Sequence edits in a minibinder against a Thoeris anti-defense 2-like protein

The target was a Thoeris anti-defense 2-like domain-containing protein from Bacilli, or possibly one domain of it.

Target sequence: MNIAEAARISKKTQKGITRKSWTPKGPTILPTNTKSGCIVELYRLHDSLTPRWQPSADDLLADDWEPVGYLDKRD

Starting binder sequence: MSDDEVIREAARRFRRYGGDPRLIPRLARSMLSRGFPPDDILFIITVAADRARRNGLSASELVRLLRRVFDQ

Computed backbone of the complex, before any changes:
């Protein structure tokens, strides 16, 4: 899906968003309506959250966006 | 959703992931006072709790990390 579709699902369901091409070890993006903007969460590389994600033009135009859940689920 | 309901739900989510929920009220009130929408507060705390559980961060380390993010 495109980034706008993924962001809508993120805001409705409290999931992060990522690109399929970034999986499994790439970042997850957290869209927020705060001064932190979209937050970058690095799952396996760092123990930090980075505010104000700076997307590339390719990221904005990509069609491989997908939601990523964070809530406790039984597998 | 009232401020008290947001604070309780944020604490409940943090506890679900094994965190000490007593650390959350101060953080959630600070986020509310900064004008953060309730849904964003709950979202950020949920992600942070899951990250702490997966990466072994203590509750105090997580609160410190979140404060640094919001102060930038």
């Amino acid at each position: 899906m495109n980034i706008a579709e993924a962001a809508r699902i993120s805001k409705k369901t409290q999931k992060g968003i990522t690109r399929k091409s970034w999986t499994p070890k790439g970042p997850t993006i957290l869209p927020t309506n705060t001064k932190s903007g979209c937050i970058v969460e690095l799952y396996r590389l760092h123990d930090s959250l980075t505010p104000r994600w700076q997307p590339s033009a390719d990221d904005l135009l990509a069609d491989d966006w997908e939601p990523v859940g964070y809530l406790d689920k039984r597998d | 959703m009232s401020d008290d309901e947001v604070i309780r739900e944020a604490a409940r989510r943090f506890r679900r992931y094994g965190g000490d929920p007593r650390l959350i009220p101060r953080l959630a009130r600070s986020m509310l006072s900064r004008g953060f929408p309730p849904d964003d507060i709950l979202f950020i705390i949920t992600v942070a709790a899951d990250r702490a559980r997966r990466n072994g961060l203590s509750a105090s380390e997580l609160v410190r990390l979140l404060r640094r993010v919001f102060d930038q």

All structures and changes in binding described here were predicted by computation, and none was measured.

Step 1. Valine 47 to isoleucine with phenylalanine 70 to tyrosine, versus the starting binder as reference: predicted binding was much weaker. In the reference, Val47 of helix 3 lay against target Leu30 and Tyr70, while binder Phe70 of helix 4 only grazed target Ser36. The variant could not be placed reliably on the target. Both side chains grew, so crowding was plausible, but neither edit could be singled out. Both were discarded.

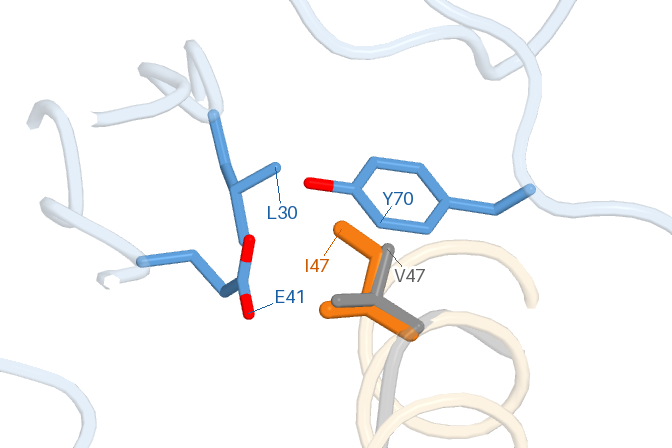
Valine 47 to isoleucine, overlaid on the reference pose near target Leu30, Glu41 and Tyr70, with the old side chain gray, the new one orange and target residues blue. Each close-up shows one of several predicted models, with close polar atoms joined by dashes; the text follows the consensus of the predictions, so the two can differ.

Step 2. The arginine 16 to leucine variant was expected to bind about as tightly as the reference. Neither side chain at this helix 1 position made a persistent contact with the target, which probably explained why removing the charge mattered little. The edit was not kept.

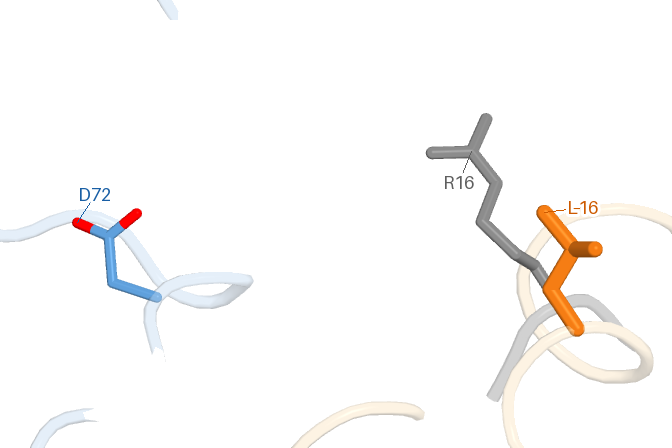
Arginine 16 to leucine, shown with target Asp72.

Step 3. After arginine 13 to lysine, the binder was predicted to hold the target about as firmly as the reference did. Arg13, in helix 1, had hydrogen-bonded to target Gln14, whereas the shorter lysine found no lasting partner. The bond from the backbone of binder Asp39 to the same glutamine also disappeared, suggesting that both were dispensable. Arginine was retained.

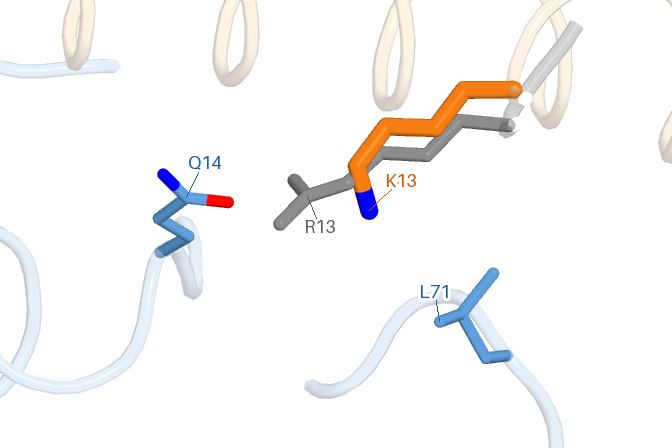
Arginine 13 to lysine, shown with target Gln14 and Leu71.

Step 4. Arginine 34 to lysine, leucine 42 to lysine and phenylalanine 43 to tyrosine, against the reference: computed binding was far weaker. Binder Arg34, in helix 2, had no stable target contact, and Leu42, in helix 3, only brushed target Gln14. Binder Phe43, however, nestled against target Gln14, Lys15, Leu30 and Pro31. An added hydroxyl may have suited that partly nonpolar site poorly, but with three edits and no dependable model of the complex, the cause remained open. None was kept.

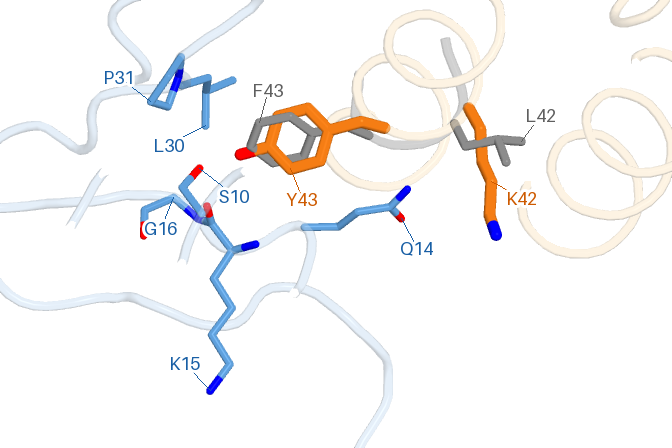
Phenylalanine 43 to tyrosine and leucine 42 to lysine, overlaid on the reference pose near target Gln14, Lys15, Leu30 and Pro31.

Step 5. The variant combining phenylalanine 36 to aspartate and arginine 68 to histidine was expected to bind more tightly than the reference. In the binder's loop, Asp36 preserved the contact that phenylalanine had made with target Thr34 and added a hydrogen bond to the backbone of target Lys35, which a phenyl ring cannot form. Nearby, binder Arg34 engaged target Lys35 and Ser36, and binder Pro37 met target Thr34. In helix 4, His68 lightly touched target Pro51, where arginine had no steady partner. The contacts suggested a better-seated loop, although the edits were not tested apart. The variant became the reference.

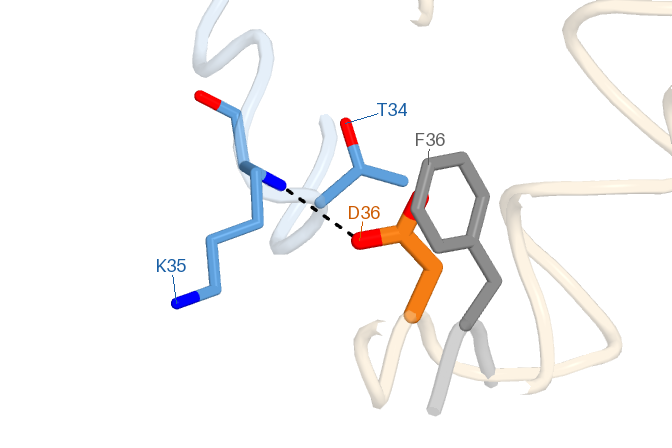
Phenylalanine 36 to aspartate, shown with target Thr34 and Lys35.

Step 6. After aspartate 39 to threonine and asparagine 55 to tyrosine, the binder's modelled hold on the target was about equal to that of the reference. Both edits lay in helix 3. Position 39 bonded to target Gln14 through its backbone, which threonine did as well. Tyr55 reached target Leu45, where asparagine had made no consistent contact, and binder Arg51 came against target Tyr70. The extra packing brought no evident net gain, and neither edit was carried forward.

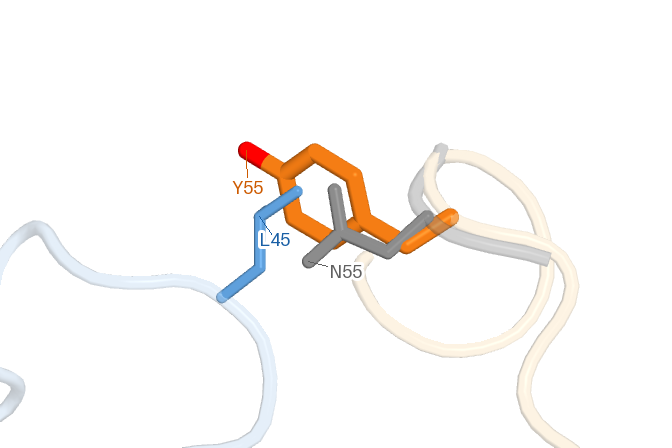
Asparagine 55 to tyrosine near target Leu45, with the reference binder overlaid on the variant's pose.

Step 7. Aspartate 40 to serine with leucine 57 to tyrosine, versus the reference: predicted binding was much weaker. Asp40, in helix 3, had formed a salt bridge with target Lys11, rested on target Thr32 and Thr34, and hydrogen-bonded to the backbone of target Asn33. The binder's loop residue Leu57 had no regular partner in this reference. No reliable placement emerged for the variant. Loss of the carboxylate seemed the likelier cause, since serine is short and uncharged, but it was not isolated. The reference stood.

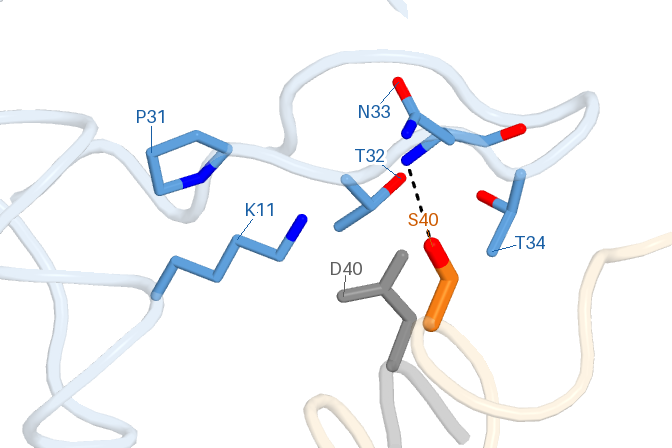
Aspartate 40 to serine, shown with target Lys11, Thr32, Asn33 and Thr34.

Step 8. The variant carrying leucine 42 to alanine, leucine 65 to glutamate and valine 69 to alanine was expected to bind more tightly than the reference. Binder position 42 still only skimmed target Gln14. In helix 4, Leu65 had leaned on target Asp47 and Ser48. Glu65 instead hydrogen-bonded to both their backbones and the serine's side chain, and lay against target His46. These bonds, with a new salt bridge from binder Arg64 to target Asp47, may have offset the glutamate's closeness to that like charge. Binder Ala69 kept valine's backbone bond to target Ser36 and its contact with target Leu49, but no longer reached target Ile39. Binder Asp40 lost contact with target Thr34. All three edits entered the reference.

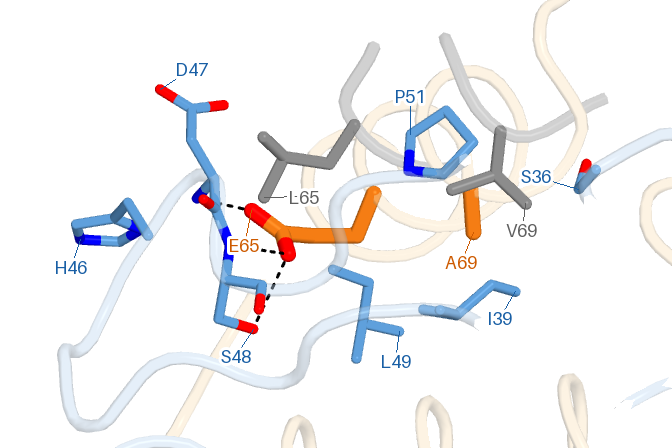
Leucine 65 to glutamate and valine 69 to alanine, shown with target Ser36, Ile39 and His46 through Leu49.

Step 9. After phenylalanine 70 to leucine, the binder was predicted to hold the target more loosely than the reference did. Both residues made only glancing contact with target Ser36, although binder Glu65 lost its packing against target His46. The contacts at the edited site did not explain the result; the ring may have helped to position helix 4 within the binder. Phenylalanine was retained.

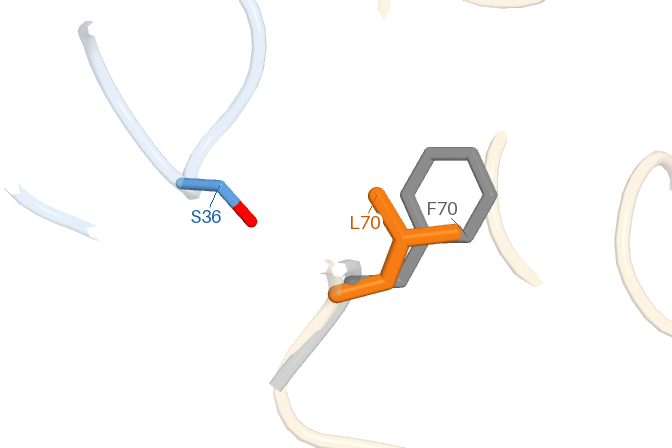
Phenylalanine 70 to leucine, shown with target Ser36.

Step 10. Phenylalanine 43 to histidine with aspartate 71 to asparagine, against the reference: modelled binding was far weaker. Binder Phe43 had covered target Gln14, Lys15, Leu30 and Pro31, while Asp71, in the binder's tail, had contacted target Pro51 and paired with target Arg52. The variant's position on the target was uncertain. A smaller, more polar ring or the loss of the salt-bridging charge could each have been responsible. Both edits were dropped.

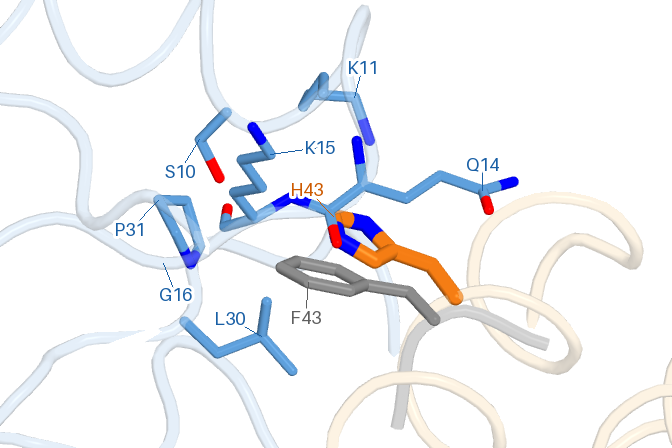
Phenylalanine 43 to histidine, shown with target Gln14, Lys15, Leu30 and Pro31.

Step 11. The variant with phenylalanine 43 to serine and histidine 68 to lysine was expected to bind much more weakly than the reference. Of the ring's contacts, Ser43 kept only a faint one with target Gln14. Binder His68 had rested on target Pro51, whereas lysine merely brushed it and target Ser48 and Leu49. Binder Met31 and Glu65 gained contacts, but Arg51, Asn55 and Arg64 lost links to the target loop spanning Arg44 to Asp47. Poorer packing at either edited site could have contributed, and neither edit was kept.

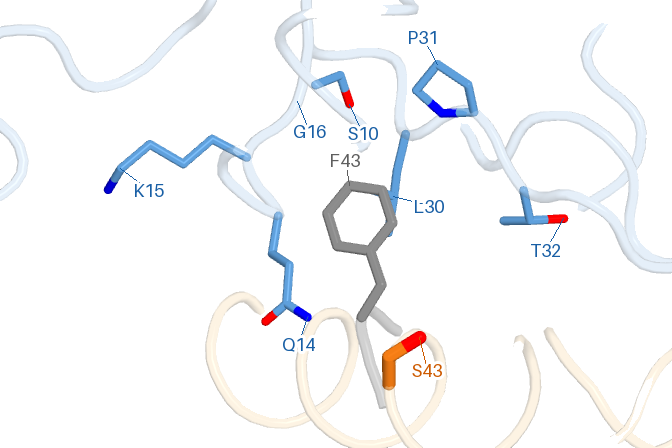
Phenylalanine 43 to serine, shown with target Gln14, Lys15, Leu30 and Pro31.

Step 12. After aspartate 40 to glycine, alanine 42 to leucine and phenylalanine 70 to isoleucine, the binder's computed hold was much looser than that of the reference. Lacking a side chain, Gly40 lost the salt bridge to target Lys11 and the bond to the target Asn33 backbone, and scarcely reached target Thr32 and Thr34. Binder positions 42 and 70 stayed in marginal contact with target Gln14 and Ser36, respectively. The missing carboxylate was a likely cause, but step 9 suggested that removing binder Phe70 also carried a cost. The reference was unchanged.

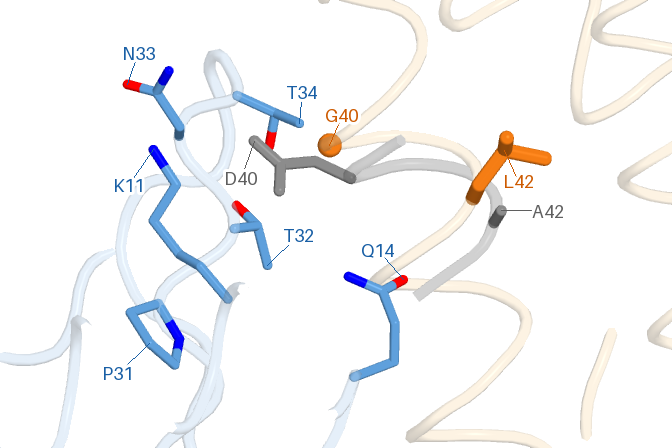
Aspartate 40 to glycine and alanine 42 to leucine, shown with target Lys11, Gln14 and Pro31 through Thr34.

Step 13. Phenylalanine 43 to glutamine with leucine 57 to asparagine, versus the reference: predicted binding was much weaker. Gln43 stayed against target Gln14 and Leu30 and hydrogen-bonded to target Lys11, but gave up target Lys15 and Pro31. Binder Asn57 lost leucine's slight contacts with target Leu45 and His46. A hydrogen bond seemed a poor substitute for broad aromatic packing, although the loop edit may have contributed. Both edits were discarded.

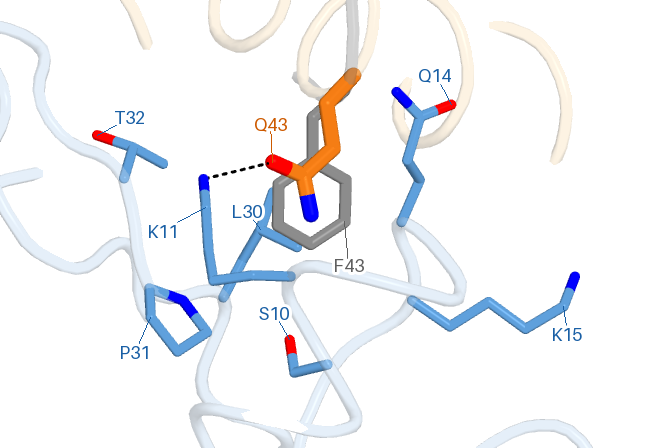
Phenylalanine 43 to glutamine, shown with target Lys11, Gln14, Lys15, Leu30 and Pro31.

Step 14. The phenylalanine 70 to aspartate variant was expected to bind far more weakly than the reference. Aspartate hydrogen-bonded to target Ser36, which the ring had only grazed, but the binder shifted on the target. Binder Arg51 lost its bonds to the target's Arg44 backbone and Ser48, and binder Arg64 lost its salt bridge with target Asp47. As in step 9, this suggested a structural role for the ring, which was retained.

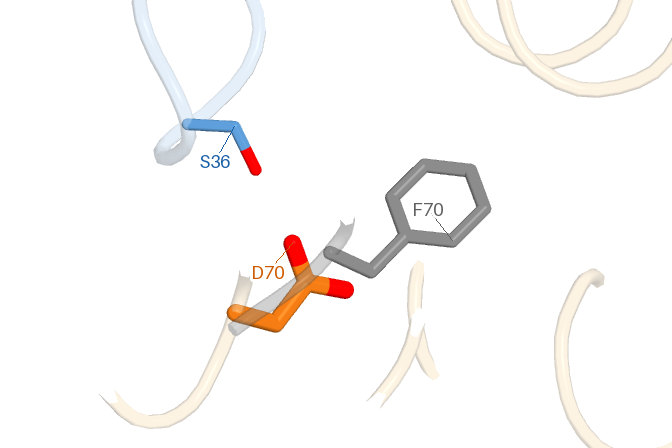
Phenylalanine 70 to aspartate, shown with target Ser36.

Step 15. After alanine 69 to valine, the binder was predicted to hold the target much more loosely than the reference did. Valine kept alanine's contacts with target Ser36 and Leu49 and regained target Ile39, and some packing was added elsewhere. However, binder Arg51, Asn55 and Arg64 lost their links to target Arg44, Leu45 and Asp47, respectively. The branched side chain may have propped the binder away from that loop. This single reversal indicated that alanine mattered to the combination adopted in step 8, and it stayed.

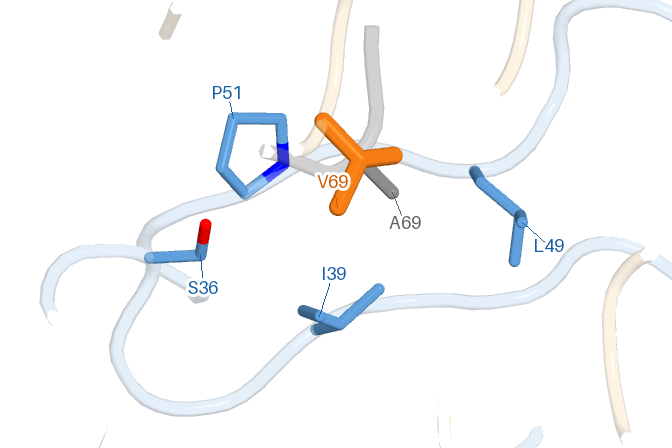
Alanine 69 to valine, shown with target Ser36, Ile39, Leu49 and Pro51.

Step 16. Asparagine 55 to tyrosine, against the reference: computed binding was stronger. Asparagine had contacted target Leu45, whereas tyrosine lay against target Arg44, whose long, charged side chain can suit an aromatic ring. Binder Phe43 and Val47 gained packing with target Tyr70, as did binder Arg51 with target Leu49. Binder Glu65 lost contacts with target His46 and Ser48 but escaped the like charge of target Asp47. The same edit had brought no gain in step 6, perhaps because of the accompanying edit or the different helix 4. Here it was kept.

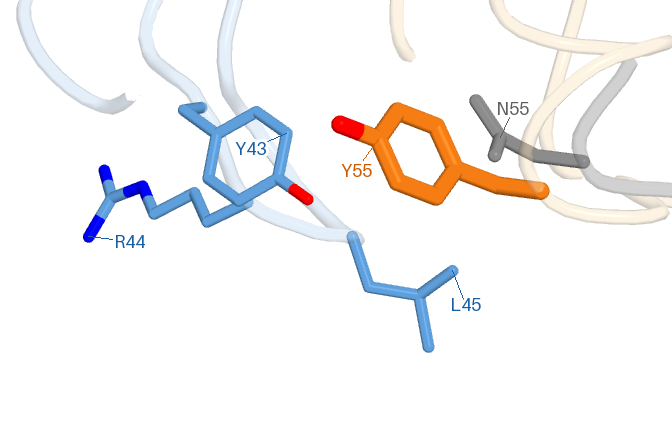
Asparagine 55 to tyrosine, shown with target Tyr43, Arg44 and Leu45.

The step 16 variant was the best design overall, with far stronger predicted binding than the start and a confidently modelled interface. It carried Asp36, Ala42, Tyr55, Glu65, His68 and Ala69 in place of the starting residues.

Final binder sequence: MSDDEVIREAARRFRRYGGDPRLIPRLARSMLSRGDPPDDIAFIITVAADRARRYGLSASELVRELRHAFDQ

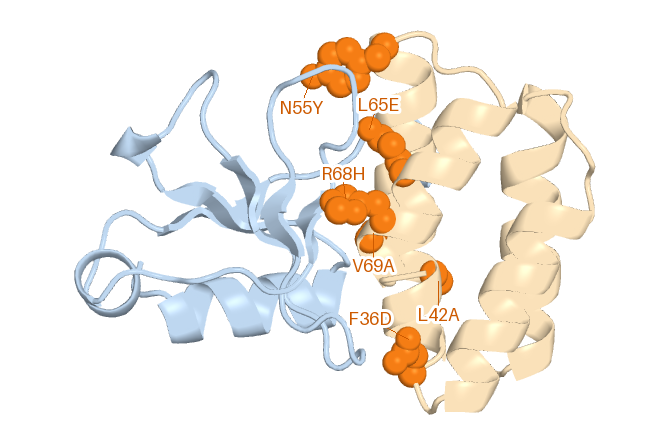
The final complex, with the target pale blue, the binder pale orange and side chains that differ from the start as orange spheres.

The predictions favored an interface centered on binder helix 3. Phe43, Ile44 and Val47 supplied nonpolar packing around target Leu30, Ile39 and Tyr70. Flanking them, acidic Asp40 paired with target Lys11, and the binder's basic Arg51 and Arg54, never edited, paired with target Glu41. Single edits supported tyrosine at binder position 55, a small alanine at 69 and phenylalanine at 70. Carboxylates at 36 and 65, bonding to the backbone of target loops, and histidine at 68, against target Pro51, were favored only within combinations. Binder Arg13 and Arg16 tolerated early edits, but their final salt bridges to target Asp72 and Asp75 went untested.

The predictions argued against restoring valine at binder position 69 or replacing its Phe70, even when a contact was gained. Every variant with a more polar residue at 43 or without the carboxylate at 40 also had much weaker predicted binding, although each carried other edits.